Side-chain changes in a minibinder against a nuclear transport factor 2 family protein

The starting design is a 69-residue minibinder that lays its N-terminal strand alongside a strand of its target and rests its first and third helices on the neighboring surface. The target is a nuclear transport factor 2 family protein from Pseudomonadota. Every structure and binding outcome described here is computed rather than measured.

Target sequence: MNTLTLPEPIAAYFAAEHNPEALAHCFTTQAVMKDDGRTCAGIDAIKSFMAEASAKYRATSVPFALEREDGFQLVRANVTGDFPGSPIALSYRFRLERGLIASLEITA

Starting design: STVTITFDLDEMKEIAYRQIDYIRKKATPDQGDVFEGLDEVQKVLDQADDLETLEKISRVIIVLLKEVN

This is the structural model for those sequences.
């Protein structure tokens, strides 16, 4: 079957990739995001980071796999954008709290 | 609550072929193991017909990418 079913806040994260205000609604207020060794704590830092990345790379991320692991949702997504080596498949490790993203770590 | 997404496997396979092509161009002639890995993963990709197989392929591609970066 060529379908993927995602928890709503995770689907919303990918849909809001280039919309900082919509993106903010996906996270808890105290959420932590880690990307390639950089850490953003709190919603304002996450919004700023995502806006900067959007402006620089104009990346489109398409999730294609989900695995549940020890209280985490591990998502694989193809990321196409303005960077050397595009497209690349990245891993997104989400932890959800009460229907919102409490933590996210992005790795290769 | 959940959201369901439906995929075109041919489009996803095209992305994987582009990833393989990038690694092949980046690898140097002395990285024979990388070229062998690319050939092996491309054979699996040629026959891939589901998302589970594509996910496994993506993991191999990332390993090979790290060897050439």
């Amino acid at each position: 079957m060529n379908t993927l079913t995602l928890p709503e806040p995770i689907a919303a994260y990918f849909a809001a990739e280039h919309n900082p205000e919509a993106l903010a609604h996906c996270f808890t207020t105290q959420a932590v995001m880690k990307d390639d060794g950089r850490t953003c704590a709190g919603i304002d830092a996450i919004k700023s980071f995502m806006a900067e990345a959007s402006a620089k790379y104009r990346a489109t991320s398409v999730p294609f796999a989900l695995e549940r692991e020890d209280g985490f949702q591990l998502v694989r997504a193809n990321v196409t954008g303005d960077f050397p080596g595009s497209p690349i498949a990245l891993s997104y490790r989400f932890r959800l709290e009460r229907g919102l993203i409490a933590s996210l770590e992005i790795t290769a | 609550s959940t959201v369901t997404i439906t995929f075109d496997l041919d489009e996803m396979k095209e992305i994987a072929y582009r990833q393989i092509d990038y690694i092949r161009k980046k690898a140097t002639p002395d990285q024979g193991d990388v070229f062998e890995g690319l050939d092996e993963v491309q054979k699996v990709l040629d026959q891939a017909d589901d998302l589970e197989t594509l996910e496994k392929i993506s993991r191999v591609i990332i390993v090979l990418l790290k060897e050439v970066n």

The binder's Ser1, Val3, Ile5 and Phe7 form backbone hydrogen bonds with the target's Glu8, Leu6, Leu4 and Asn2, respectively. Binder helix 1 runs from target Phe64 past Asn78 to the Gly85–Pro87 loop. Helix 3 also meets target Phe64, then continues past Arg76 toward Ile88 and Ala89. This design is the first running best.

Variant 1. p.Leu65Arg scores above the starting design. In helix 3, the leucine simply leans on target Ile88. Arginine keeps that contact, reaches target Gly85 and hydrogen-bonds to the backbone of Gly85 and Pro87. A long hydrogen-bond donor plausibly suits the exposed carbonyls of this loop, although binder Gln19 loses its bond to target Asn78 in the process. The change is carried forward.

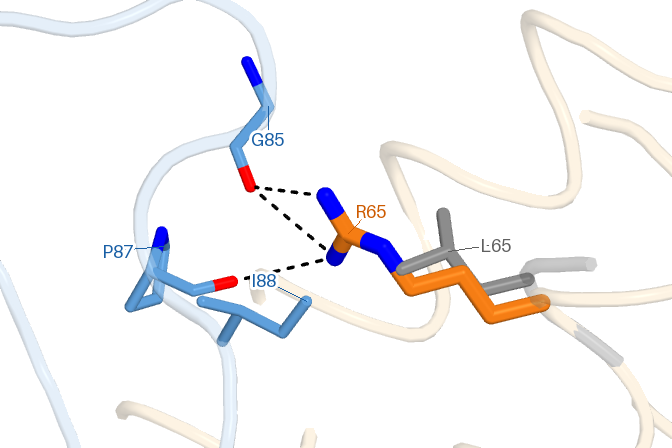
The p.Leu65Arg site, with the old side chain in gray, the new one in orange, and target Gly85, Pro87 and Ile88 in blue. Throughout, dashed lines are the polar contacts of just the one model drawn; the text goes by what most predictions agree on, which may be fewer bonds.

Variant 2. p.Glu55Trp is predicted to be strongly deleterious. This helix 3 glutamate touches target Phe64 and forms a salt bridge with Arg76, while lying close to the like-charged Glu67. Tryptophan lies against target Phe64, Ala65 and Arg76 but gives up the salt bridge, and binder Ile5 loses its packing with target Leu4 and Pro63. The bulky ring may disturb how the binder seats, and the running best keeps its glutamate.

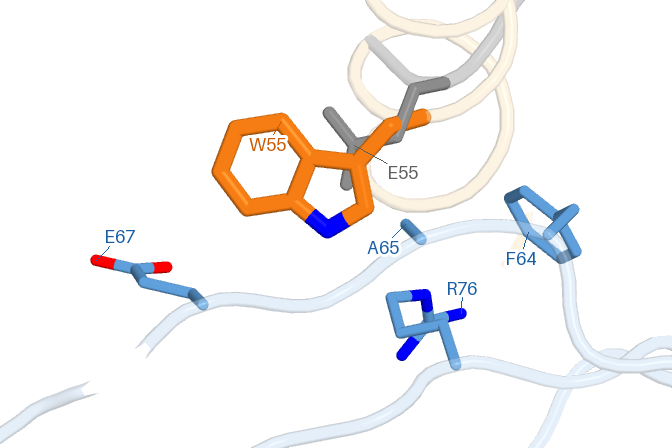
The p.Glu55Trp site with target Phe64, Ala65, Glu67 and Arg76.

Variant 3. p.Glu55Lys is predicted to bind more tightly than the running best. Lysine also gives up the salt bridge, but it contacts target Phe64 and Ala65, and its backbone hydrogen-bonds to Arg76. Relief of the repulsion from target Glu67 cannot be the whole explanation, since tryptophan removes that too. The likelier reading is that this site prefers a slender, flexible, positive side chain. Lys55 joins Arg65 in the running best.

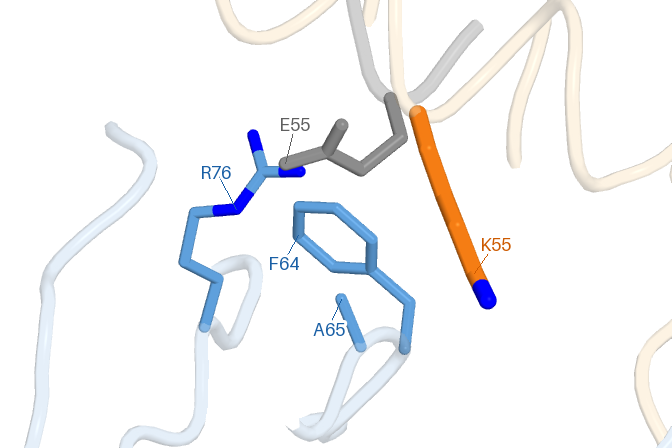
The p.Glu55Lys site with target Phe64, Ala65 and Arg76.

Variant 4. p.Tyr22Asp is computed to be unfavorable. The tyrosine in helix 1 rests against target Gly85, which aspartate hardly reaches, and binder Arg65 loses its hydrogen bond to that glycine. Glycine leaves the backbone open for a ring to cover, whereas a short carboxylate is probably a poor neighbor for the loop's carbonyls. Tyrosine stays.

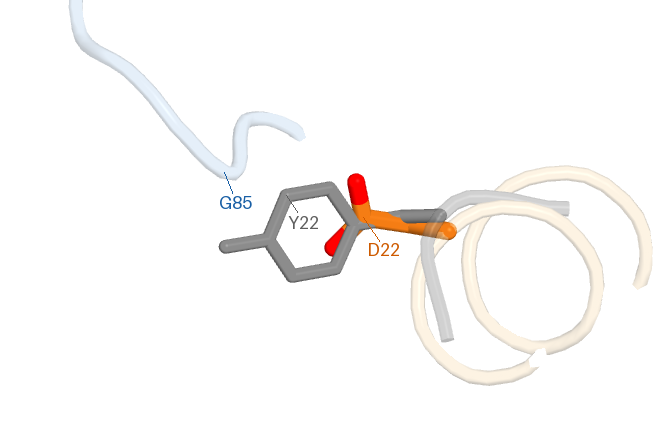
The p.Tyr22Asp site with target Gly85.

Variant 5. p.Ser58Ala is predicted to be neutral. Either residue at this helix 3 position touches target Phe64, so the serine hydroxyl appears dispensable. The bond from binder Gln19 to target Asn78 returns without evident benefit, and the running best is unchanged.

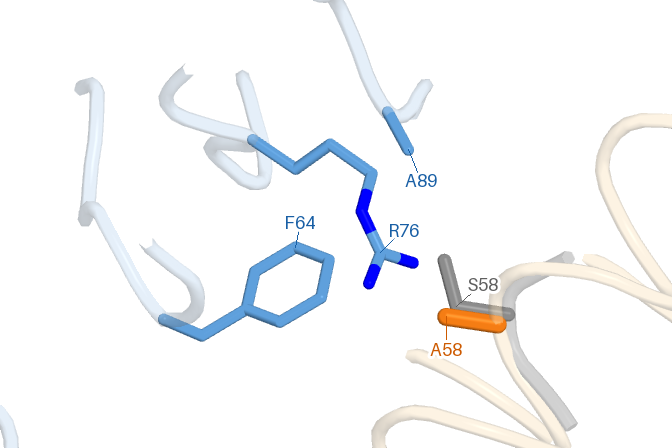
The p.Ser58Ala site with target Phe64, Arg76 and Ala89.

Variant 6. p.Phe7Tyr scores level with the running best. In the loop after the binder's strand, phenylalanine sits among target Asn2, Thr3, Leu4, Pro63 and Phe64. Tyrosine occupies much the same place, keeps the backbone pairing with Asn2 and adds a hydrogen bond to the backbone of Pro63. That bond may only repay the cost of taking a hydroxyl out of water. The change is not kept.

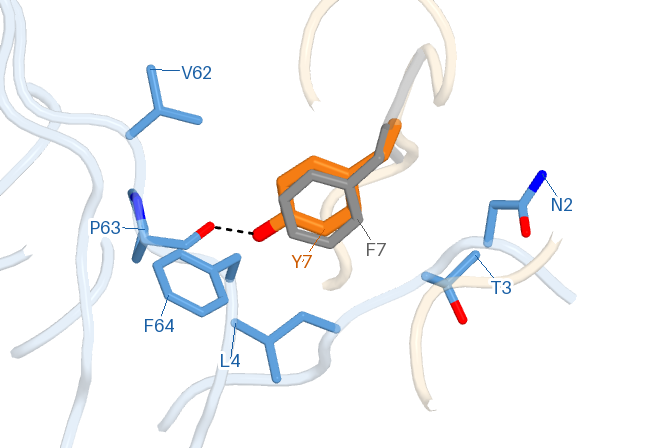
The p.Phe7Tyr site with target Asn2, Thr3, Leu4, Val62, Pro63 and Phe64.

Variant 7. p.Arg18Val leaves predicted binding about the same. Both side chains meet target Pro87 from helix 1, which suggests that the proline needs only some nonpolar surface here and gains little from the charge. Arginine remains.

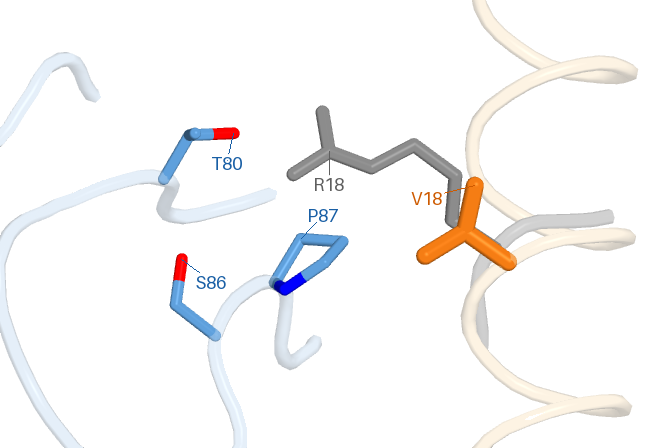
The p.Arg18Val site with target Thr80, Ser86 and Pro87.

Variant 8. p.Ser58Asp is computed to be neither favorable nor unfavorable. Aspartate retains the contact with target Phe64 and gains a salt bridge to Arg76. Meanwhile, binder Lys55 loses its backbone bond to target Arg76, and binder Arg59 loses its salt bridge to target Glu67. The polar network seems to be rearranged with no net gain, so serine stays.

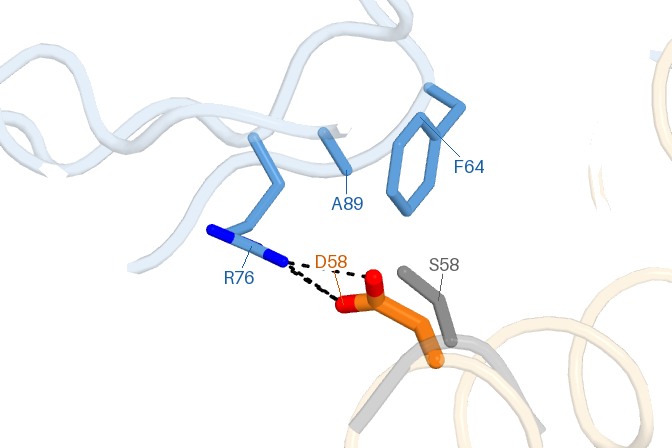
The p.Ser58Asp site with target Phe64, Arg76 and Ala89.

Variant 9. p.Phe7Val is predicted to be beneficial. Valine preserves the backbone bond to target Asn2 and the contact with Phe64, but gives up the ring's packing against Asn2, Thr3, Leu4 and Pro63. Binder Gln19 regains its bond to target Asn78, though neutral variants show that too. The contacts do not explain the gain; perhaps a compact, beta-branched residue better suits the backbone where the strand ends. Val7 enters the running best.

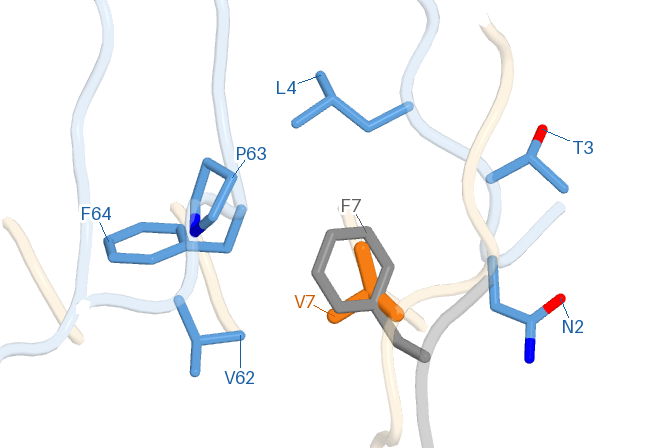
The p.Phe7Val site with target Asn2, Thr3, Leu4, Val62, Pro63 and Phe64.

Variant 10. With p.Gln19Leu, the design is predicted to bind more weakly. This helix 1 glutamine lies against target Pro87 and hydrogen-bonds to Asn78, and leucine keeps only the proline contact. Because that bond comes and goes in other variants without tracking the outcome, the cost may lie more generally in placing a nonpolar group beside polar partners. Glutamine is retained.

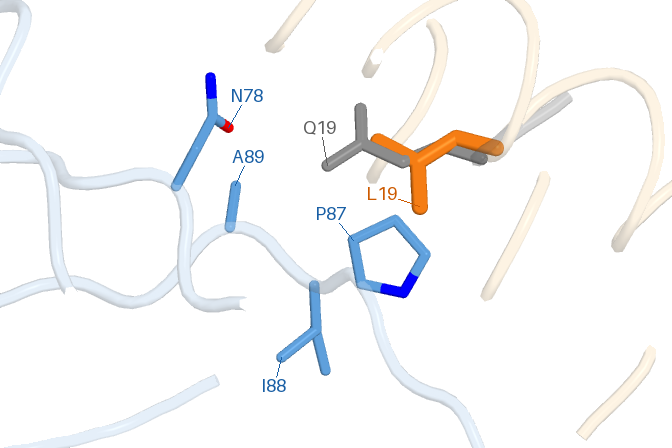
The p.Gln19Leu site with target Asn78, Pro87, Ile88 and Ala89.

Variant 11. p.Val7Ile scores about the same as the running best. Isoleucine keeps valine's backbone bond to target Asn2 and its contact with Phe64, and adds packing against Asn2 and Leu4. This fits the idea that branched aliphatic shape matters more here than the extent of contact. Valine stays.

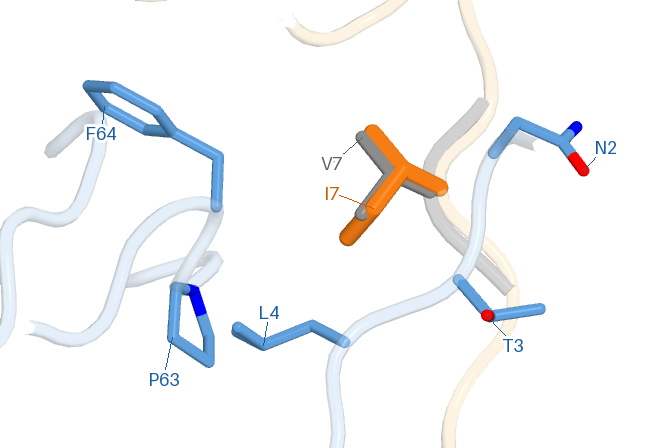
The p.Val7Ile site with target Asn2, Thr3, Leu4, Pro63 and Phe64.

Variant 12. p.Thr2Ser is computed to be neutral. The threonine on the binder's strand lies against target Thr5 and Leu6, while serine only grazes the stretch from Thr5 to Glu8. With the backbone pairing intact, the missing methyl group seems to matter little. The change is not adopted.

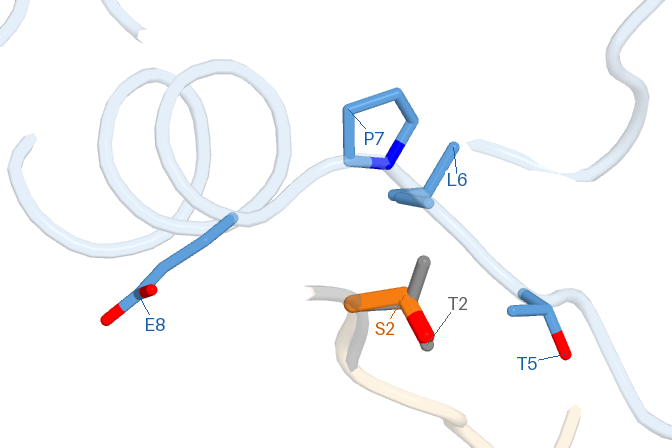
The p.Thr2Ser site with target Thr5, Leu6, Pro7 and Glu8.

Variant 13. p.Ile62Ser makes no clear difference to predicted binding. Helix 3 trades a nonpolar contact with target Ala89 for a hydrogen bond to Arg76. That arginine also gains a bond from binder Ser58 and loses the one to the backbone of binder Lys55. These exchanges may roughly cancel, and isoleucine remains.

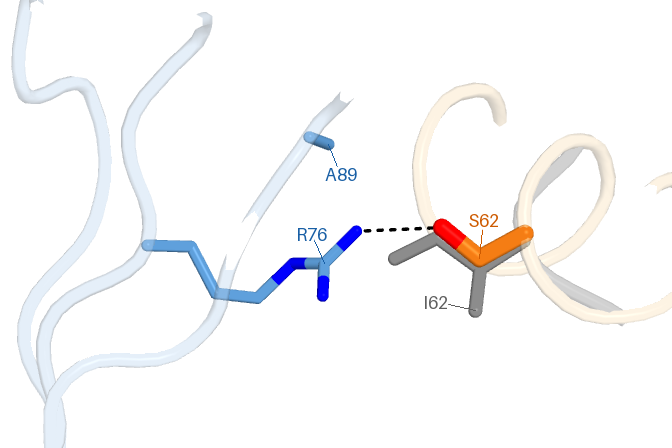
The p.Ile62Ser site with target Arg76 and Ala89.

Variant 14. p.Thr6Pro is predicted to be neutral. Neither residue does more than brush target Asn2 and Thr3. Proline often disrupts a strand, but the pairing here comes from the flanking binder residues Ile5 and Val7, which probably explains the tolerance. The running best keeps threonine.

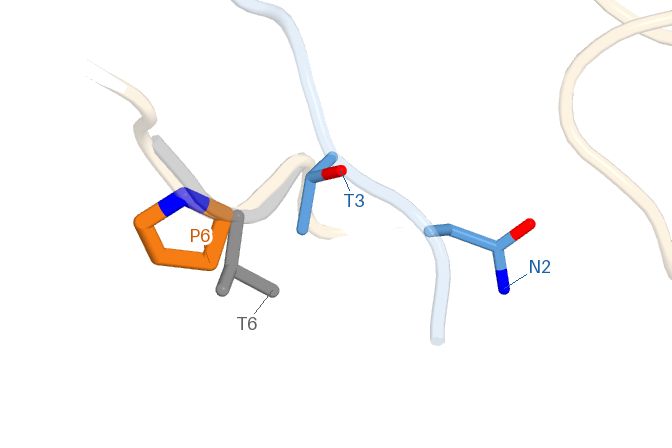
The p.Thr6Pro site with target Asn2 and Thr3.

Variant 15. p.Arg59Glu scores on a par with the running best. The helix 3 arginine forms a salt bridge with target Glu67 while lying against the like-charged Arg76. Glutamate pairs with Arg76 instead, and binder Lys55 loses its backbone bond to that residue. Either charge apparently finds a partner here, and arginine is retained.

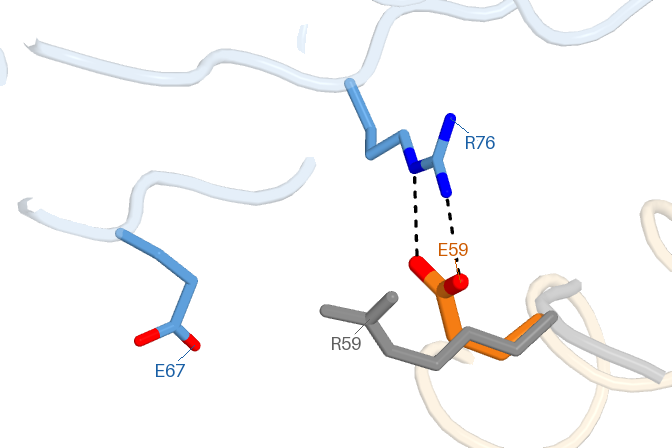
The p.Arg59Glu site with target Glu67 and Arg76.

Variant 16. p.Thr2Met is predicted to bind about as tightly as the running best. Methionine keeps the contacts with target Thr5 and Leu6 and extends to Pro7. Together with the serine result, this suggests that side-chain size matters little at this strand position. Threonine stays.

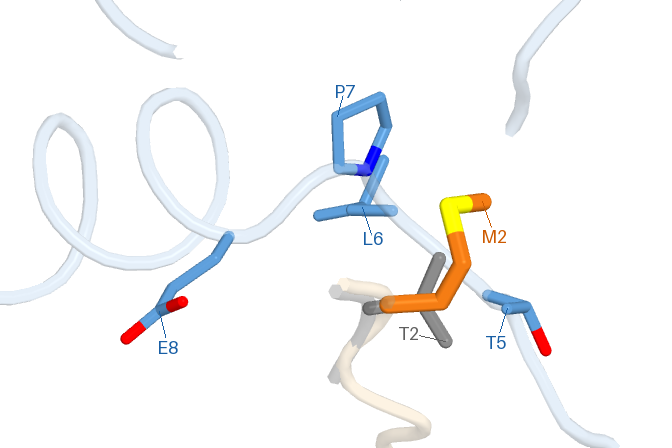
The p.Thr2Met site with target Thr5, Leu6, Pro7 and Glu8.

The best design overall is p.Phe7Val+p.Glu55Lys+p.Leu65Arg. It scores far above the starting design, and its interface is predicted with confidence.

Final design: STVTITVDLDEMKEIAYRQIDYIRKKATPDQGDVFEGLDEVQKVLDQADDLETLKKISRVIIVLRKEVN

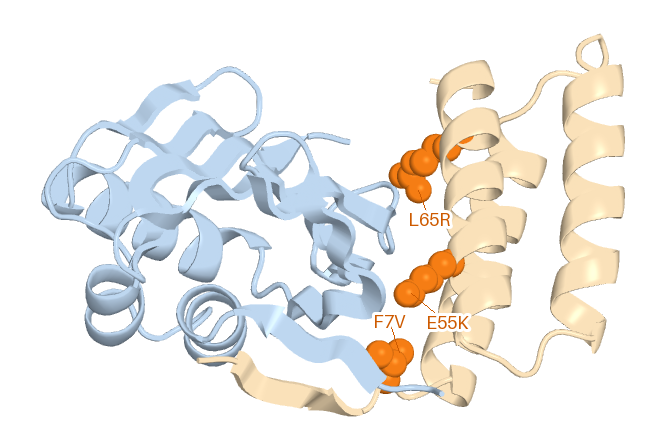
The whole final complex, with the target in pale blue, the binder in pale orange and the side chains that differ from the start as orange spheres.

The predictions favor a binder that pairs its strand with the target's Asn2–Glu8 backbone, surrounds target Phe64 and engages the Gly85–Pro87 loop. At the end of that strand, binder position 7 does better with valine or isoleucine than with an aromatic ring. Facing the target's loop, the favored binder residues are a polar glutamine at 19, a tyrosine at 22 to cover the glycine, and an arginine at 65 to reach the backbone. Near target Phe64, Glu67 and Arg76, a flexible lysine is preferred at binder position 55.

The predictions argue most strongly against tryptophan at binder position 55, and also against aspartate at 22 and leucine at 19. Binder positions 2, 6, 18, 58, 59 and 62 tolerate the changes tried, and a new contact or salt bridge there brings no computed advantage by itself.